Student: How does a binder grip a site where leucine and isoleucine side chains lie among serines, threonines and lysines? It has to cover the greasy parts without stranding the polar ones. Our target is a LuxR family transcriptional regulator from Bacteroidota.

Target sequence: MDIRVAIFEDNKSLRQGLFQLINGSDGFECVGAFEDCMNGLKNIEESRPDVVLMDIEMPGMNGIEAVKLIRQKFPELKICMQTIFEDSDKIFQSIQAGASGYILKTTSPSRILDFIRDTYEGGAPMSPSVASKVLNIVKQQSPYTAVNDFNLSDREKEILSCLVKGMSYKLIGSTCFISIDTVRGHIRSIYDKLHVHSKGEAIATAIKGNIV

Starting minibinder, 94 residues: SGRLIRKIQRFLQELDRVRRRYGPNADEPARRFVREKGTPLYAEVERFDGYGALTSDEFALVWLVQQVYEAYEAGNFRILYGLLDQAVELIRRQ

Co-folded model of the target and the binder:
């Protein structure tokens, strides 16, 4: 089955060039090529794309506004943004609006088809410089010390709390009503999730991270 | 960047003349033309870093010549001629 692609691009020559590239390439079909986003919902409903290439800077409704509206009706649609700029604010706004990927128009033309396929397969393709900016945005919004519990289960948190209190494995087992072998299994899982190799390290990580 | 844009326009127009001259037999003459004249131009385009100063149409020309050259490298003349049609139409409008 061909990947169905819709294009929103205001430059006629670029829009038609993308149409030719996508339709001429095995495994792809361009099902719509639109010059603006004013009828974006209708265009999406009628063309039924798998992946949308969305230009950010268009006259009238810009692509970020369009993604917001489209996402309200199509929560699972794959939308990859395109731009000539690496503006951190536009990258952030696109992610917030629900974009699936963010690529530079200056990226090698041969890589455009790879980005479409990656988006279709559930990836979030980004140019390396864009990816670096996304990582910095995520770090600023989710500081390590605020919410990181290393994905421990409630039971694992309970056992880790017991370790921090200095309880032996035997006492943990009797307190939690489980065998000592089960305690050891939980402790192995805790060490793996905390990325530590010893009881002392686990306790230090628990205290430093305010996990328990 | 104006010099590069004029080189791109001249290259695409000359490639179109080759295609029209040879009609259905254009693939080999076009291949030779792109190899001889396109390869050094594509090296200039790869080194180009003035995208921020380009108009939307100038950006489209740079993009189109890259795609034409990549279609040449892949041996895909159907894509090459489709892209060339768009480039020639763009140049004509200017």
């Amino acid at each position: 089955m061909d990947i169905r692609v819709a294009i929103f691009e205001d430059n006629k020559s670029l829009r038609q060039g993308l149409f030719q590239l996508i339709n001429g390439s095995d495994g792809f079909e361009c099902v719509g090529a639109f010059e603006d986003c004013m009828n974006g919902l209708k265009n999406i409903e009628e063309s039924r794309p798998d992946v949308v290439l969305m230009d950010i800077e268009m006259p009238g409704m810009n692509g970020i506004e369009a993604v917001k509206l489209i996402r309200q009706k199509f929560p699972e649609l794959k939308i990859c943004m395109q731009t000539i700029f690496e503006d951190s604010d536009k990258i952030f706004q696109s992610i917030q609006a629900g974009a699936s990927g963010y690529i530079l128009k200056t990226t090698s033309p041969s890589r455009i088809l790879d980005f479409i396929r990656d988006t279709y397969e559930g990836g979030a393709p980004m140019s390396p410089s864009v990816a670096s900016k996304v990582l910095n945005i995520v770090k600023q919004q989710s500081p390590y010390t605020a919410v990181n519990d290393f994905n421990l289960s409630d039971r694992e948190k309970e056992i880790l709390s017991c370790l921090v209190k200095g309880m032996s494995y035997k006492l943990i087992g009797s307190t939690c009503f489980i065998s000592i072998d089960t305690v050891r299994g939980h402790i192995r899982s805790i060490y793996d999730k905390l990325h530590v190799h010893s009881k002392g390290e686990a306790i230090a990580t628990a205290i430093k991270g305010n996990i328990v | 960047s104006g010099r590069l844009i004029r080189k791109i326009q001249r290259f695409l127009q000359e490639l179109d003349r080759v295609r029209r001259r040879y009609g259905p037999n254009a693939d080999e003459p076009a291949r030779r033309f792109v190899r001889e004249k396109g390869t050094p131009l594509y090296a200039e385009v790869e080194r180009f870093d003035g995208y921020g100063a380009l108009t939307s149409d100038e950006f489209a020309l740079v993009w189109l010549v890259q795609q034409v050259y990549e279609a040449y490298e892949a041996g895909n003349f159907r894509i090459l001629y489709g892209l060339l049609d768009q480039a020639v139409e763009l140049i004509r409008r200017q």

Tutor: We can compare variants step by step, each against the current lead, which at first is the starting design. All structures and outcomes here are computed, not measured.

Student: What does D57S do, in the binder's third helix?

Tutor: It is predicted to diminish binding sharply. D57 hydrogen-bonds to the target's N11, whereas with serine the model cannot place the binder reliably. Serine may be too short to keep that bond.

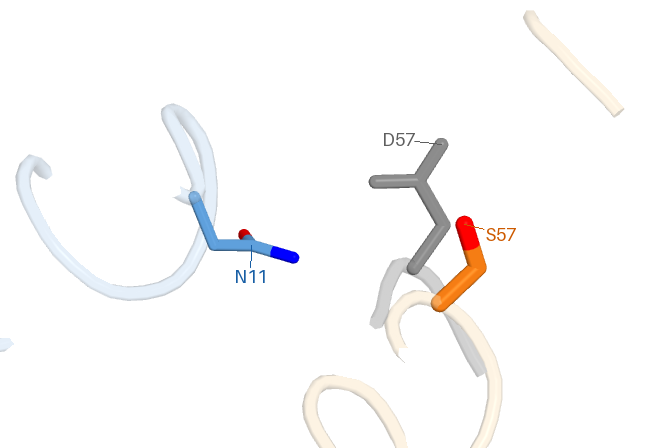
D57S beside target N11, with the old side chain gray, the new one orange and target residues blue. These views use one predicted model apiece and draw its polar contacts as dashes; the discussion ignores those that don't recur across predictions.

Student: And E70Y, farther along that helix?

Tutor: It scores far below the current lead. E70 rests against the target's P109 and S110 and hydrogen-bonds to the S110 backbone. Tyrosine gives no dependable complex, perhaps because its ring cannot stand in for the carboxylate.

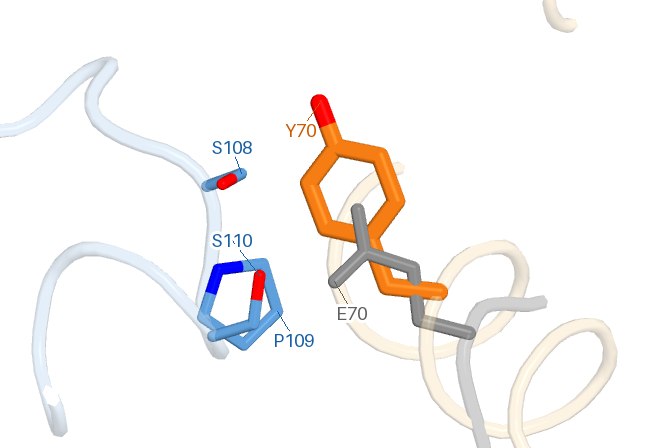
E70Y with target S108, P109 and S110.

Student: How about D57H?

Tutor: That is computed to be very unfavorable, and the docking becomes uncertain. Histidine and serine can both form hydrogen bonds, so the target's N11 may need aspartate's particular shape or charge.

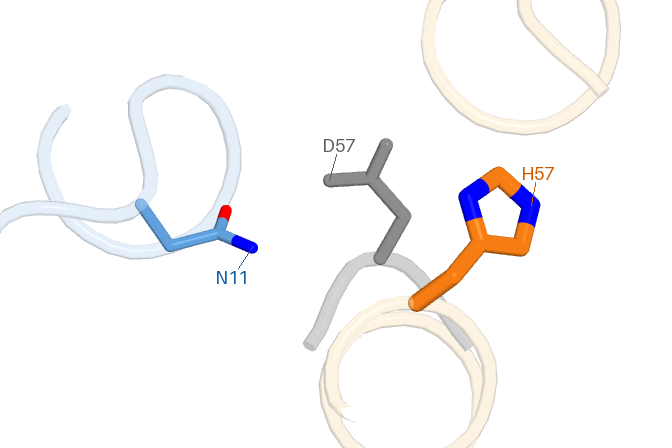
D57H next to target N11.

Student: What happens with A60L, also in helix 3?

Tutor: The design is much less likely to bind, by the model. Alanine's methyl group sits against the target's L14. Leucine yields no trustworthy arrangement, which suggests there is little spare room.

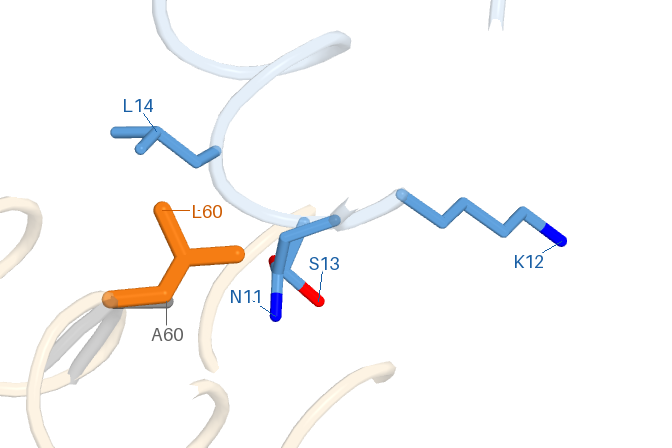
A60L laid onto the earlier design's pose, with target N11, K12, S13 and L14.

Student: And E70T?

Tutor: It is predicted to be harmful, though less so than tyrosine. The binder's placement is again unsure, but threonine probably cannot reach the target's S110 backbone as glutamate does.

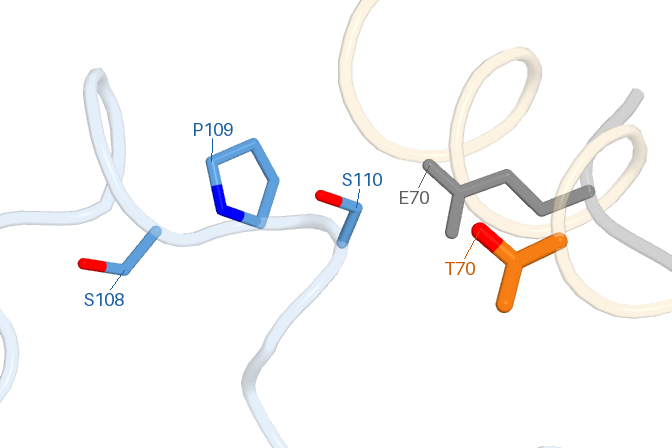
E70T with target S108, P109 and S110.

Student: What about W63R, midway along helix 3?

Tutor: It scores far below the current lead. Tryptophan covers the target's L14, G17, L18 and I112, a nonpolar patch where glycine leaves space for a broad ring. Arginine gives no settled complex, plausibly because burying a charge there is costly.

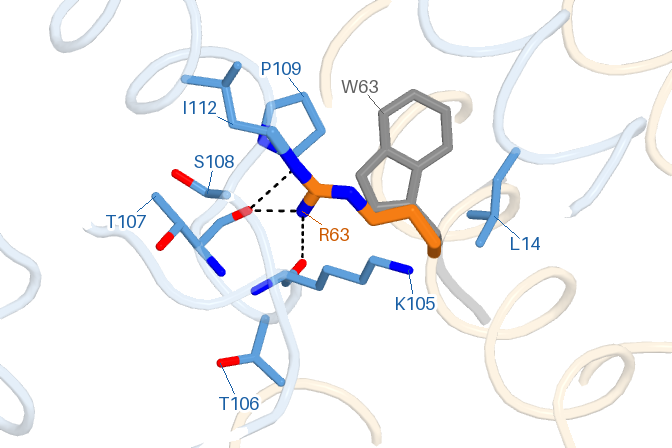
W63R among target residues including L14, T106, P109 and I112.

Student: How does F59M fare?

Tutor: It is predicted to diminish binding greatly. F59 nestles among the target's L14, I84, K105 and T106. Methionine is also nonpolar, yet leaves the docking unresolved, so the flat, rigid ring seems to matter.

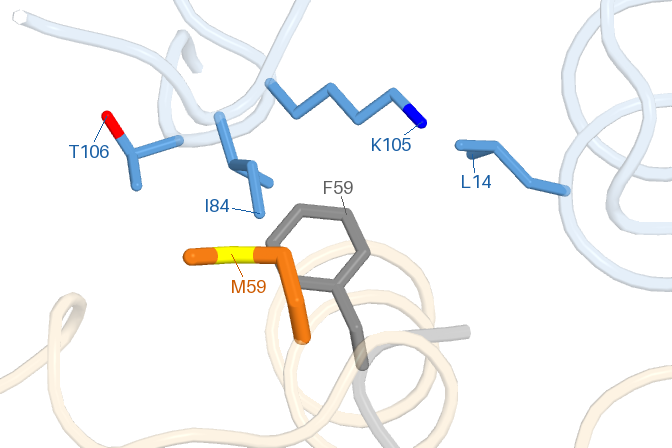
F59M with target L14, I84, K105 and T106.

Student: And A60R?

Tutor: That is computed to be strongly unfavorable. Where alanine fits against the target's L14, arginine produces no reliable fit. Since leucine fares similarly, size is the likeliest shared cause.

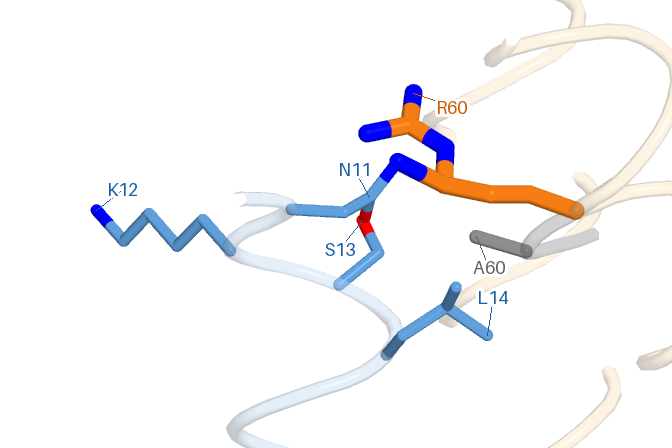
A60R with target N11, K12, S13 and L14.

Student: What does L90I do, in helix 4?

Tutor: It makes binding much less likely, by the model. L90 lies against the target's S13, and the isoleucine variant cannot be placed with confidence. Branching nearer the backbone may disturb the fit, but that contact hardly explains so large an effect.

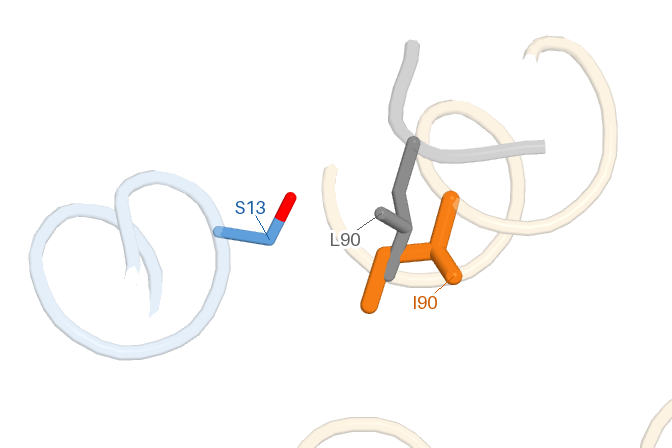
L90I beside target S13.

Student: What about Q66R, in helix 3?

Tutor: It is predicted to boost binding greatly. Glutamine leans on the target's P109; arginine keeps that contact and adds a hydrogen bond to the T106 backbone. Its longer reach probably brings a donor to a carbonyl in that target loop. This variant becomes the current lead.

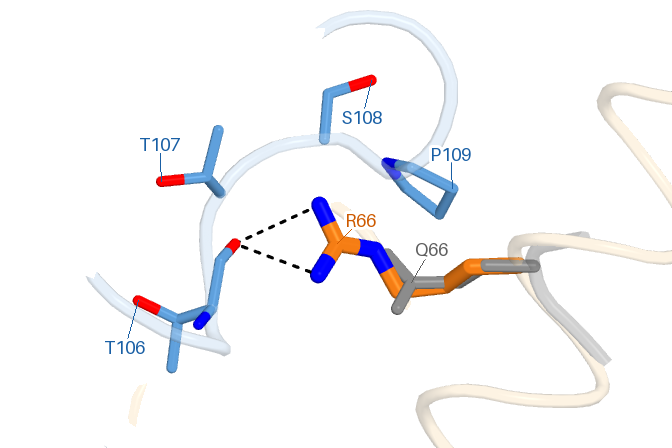
Q66R with target T106, T107, S108 and P109.

Student: And adding Q86V, in helix 4?

Tutor: That scores far above the current lead. Glutamine contacts the target's Q16, while valine meets S13, Q16 and G17. A compact nonpolar group seems to sit more snugly against this target helix. We carry Q66R+Q86V forward.

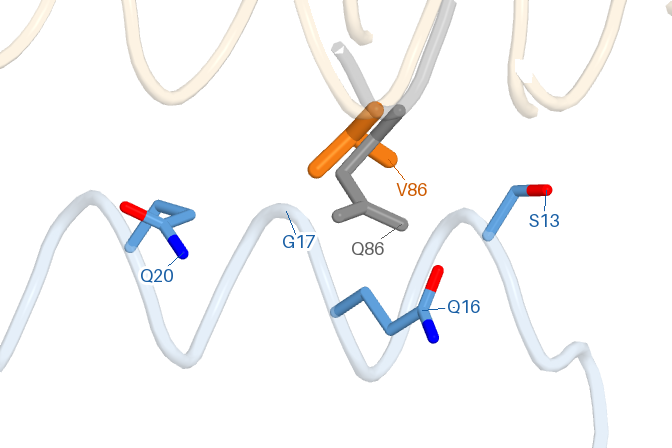
Q86V with target S13, Q16, G17 and Q20.

Student: What does G82Y do, one turn earlier?

Tutor: It is predicted to be very harmful. Glycine only grazes the target's Q20, and tyrosine presses against it. The added contact does not explain the loss, though the ring may crowd the helices. G82 stays.

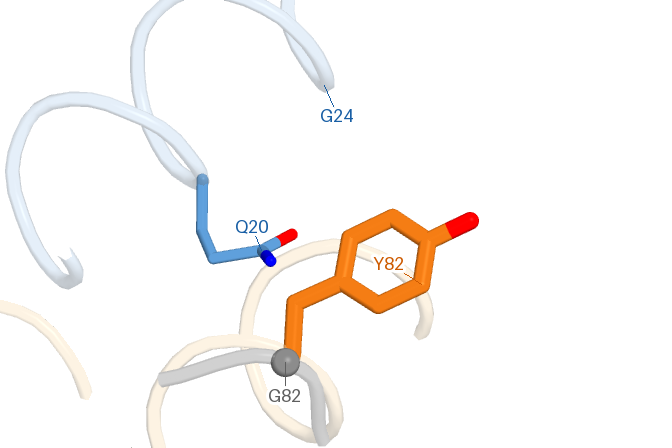
G82Y with target Q20 and G24.

Student: How about R93E, near the binder's end?

Tutor: It scores about level with the current lead. Arginine hydrogen-bonds to the target's S13 but sits near the positive K12. Glutamate forms a salt bridge with K12 and gives up the S13 bond, so the effects may cancel. R93 is retained.

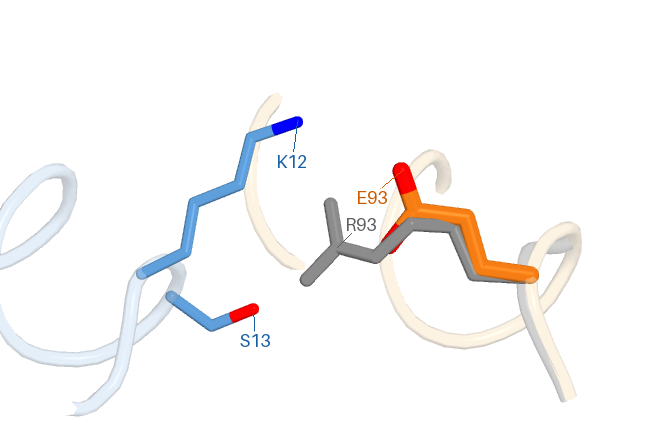
R93E with target K12 and S13.

Student: And Q67A, in helix 3?

Tutor: It is computed to be favorable. Both side chains touch the target's P109, but their neighbors change. The binder's W63 now reaches P109, while its E70 leaves that proline and gains hydrogen bonds to the side chain and backbone of target S110. The smaller residue may let them settle better. A67 joins the current lead.

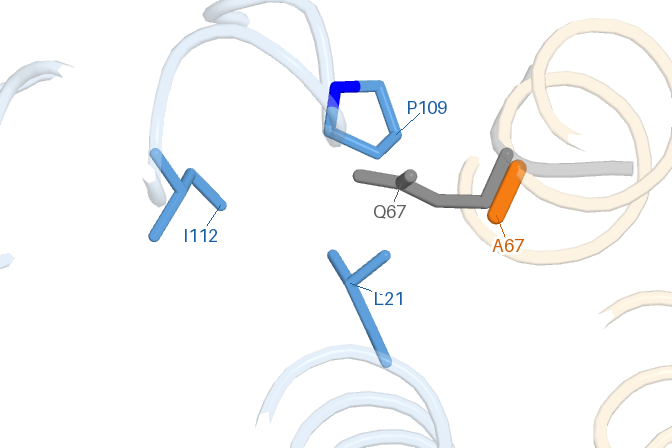
Q67A with target L21, P109 and I112.

Student: What happens with I79G, in helix 4?

Tutor: It is predicted to be harmless, with no gain. Isoleucine's contact with target G24 disappears, as do hydrogen bonds from binder R78 to the G24 backbone and from the binder's S56 backbone to target N11. Binder N76 bonds to the G24 backbone instead, perhaps compensating. I79 stays.

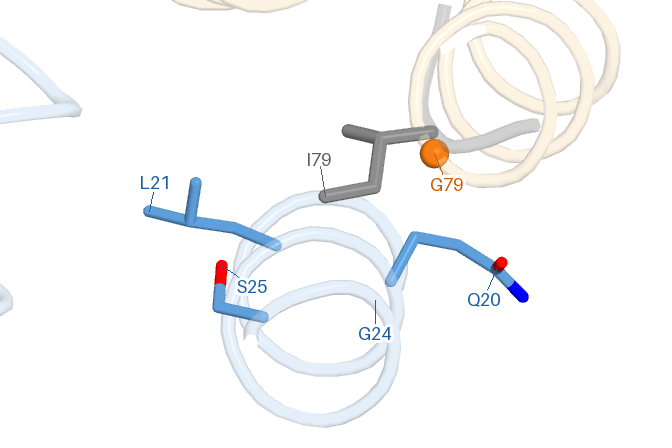
I79G with target Q20, L21, G24 and S25.

Student: And L64V, in helix 3?

Tutor: That is computed to be neutral. Leucine just brushes the target's G17, and valine makes no lasting contact. Binder E70 regains its contact with target P109, and binder E89 forms a salt bridge with target K12, without net benefit. The replacement is not kept.

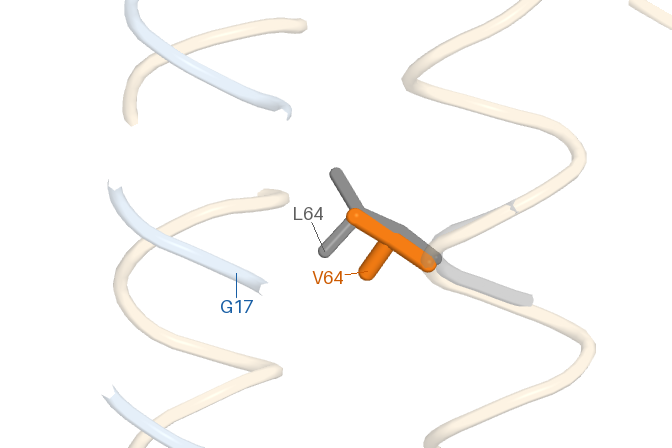
L64V near target G17.

Student: Which design ranks highest overall?

Tutor: Q66R+Q86V+Q67A, which scores far above the start and has a confidently predicted interface.

Its sequence: SGRLIRKIQRFLQELDRVRRRYGPNADEPARRFVREKGTPLYAEVERFDGYGALTSDEFALVWLVRAVYEAYEAGNFRILYGLLDVAVELIRRQ

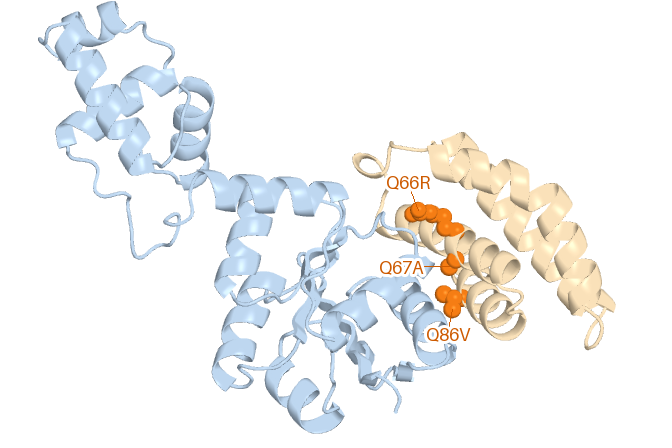
The whole final complex, with the target pale blue, the binder pale orange and the side chains of Q66R+Q86V+Q67A as orange spheres.

Student: So what does this target want from a binder?

Tutor: The predictions favor an aromatic center, with binder F59 and W63 covering the patch around target L14, and small alanines beside them at 60 and 67. Around that center they favor polar groups with the reach to make specific hydrogen bonds: D57 to target N11, R66 to the target's T106 backbone, and E70 to target S108 and S110. On helix 4, they prefer valine at 86 against target S13 and Q16, and leucine at 90 against S13.

Binder positions 64, 79 and 93 tolerate the replacements tried. The predictions argue against bulk at 60 or 82, methionine at 59, arginine at 63, isoleucine at 90, and giving up either carboxylate at 57 or 70.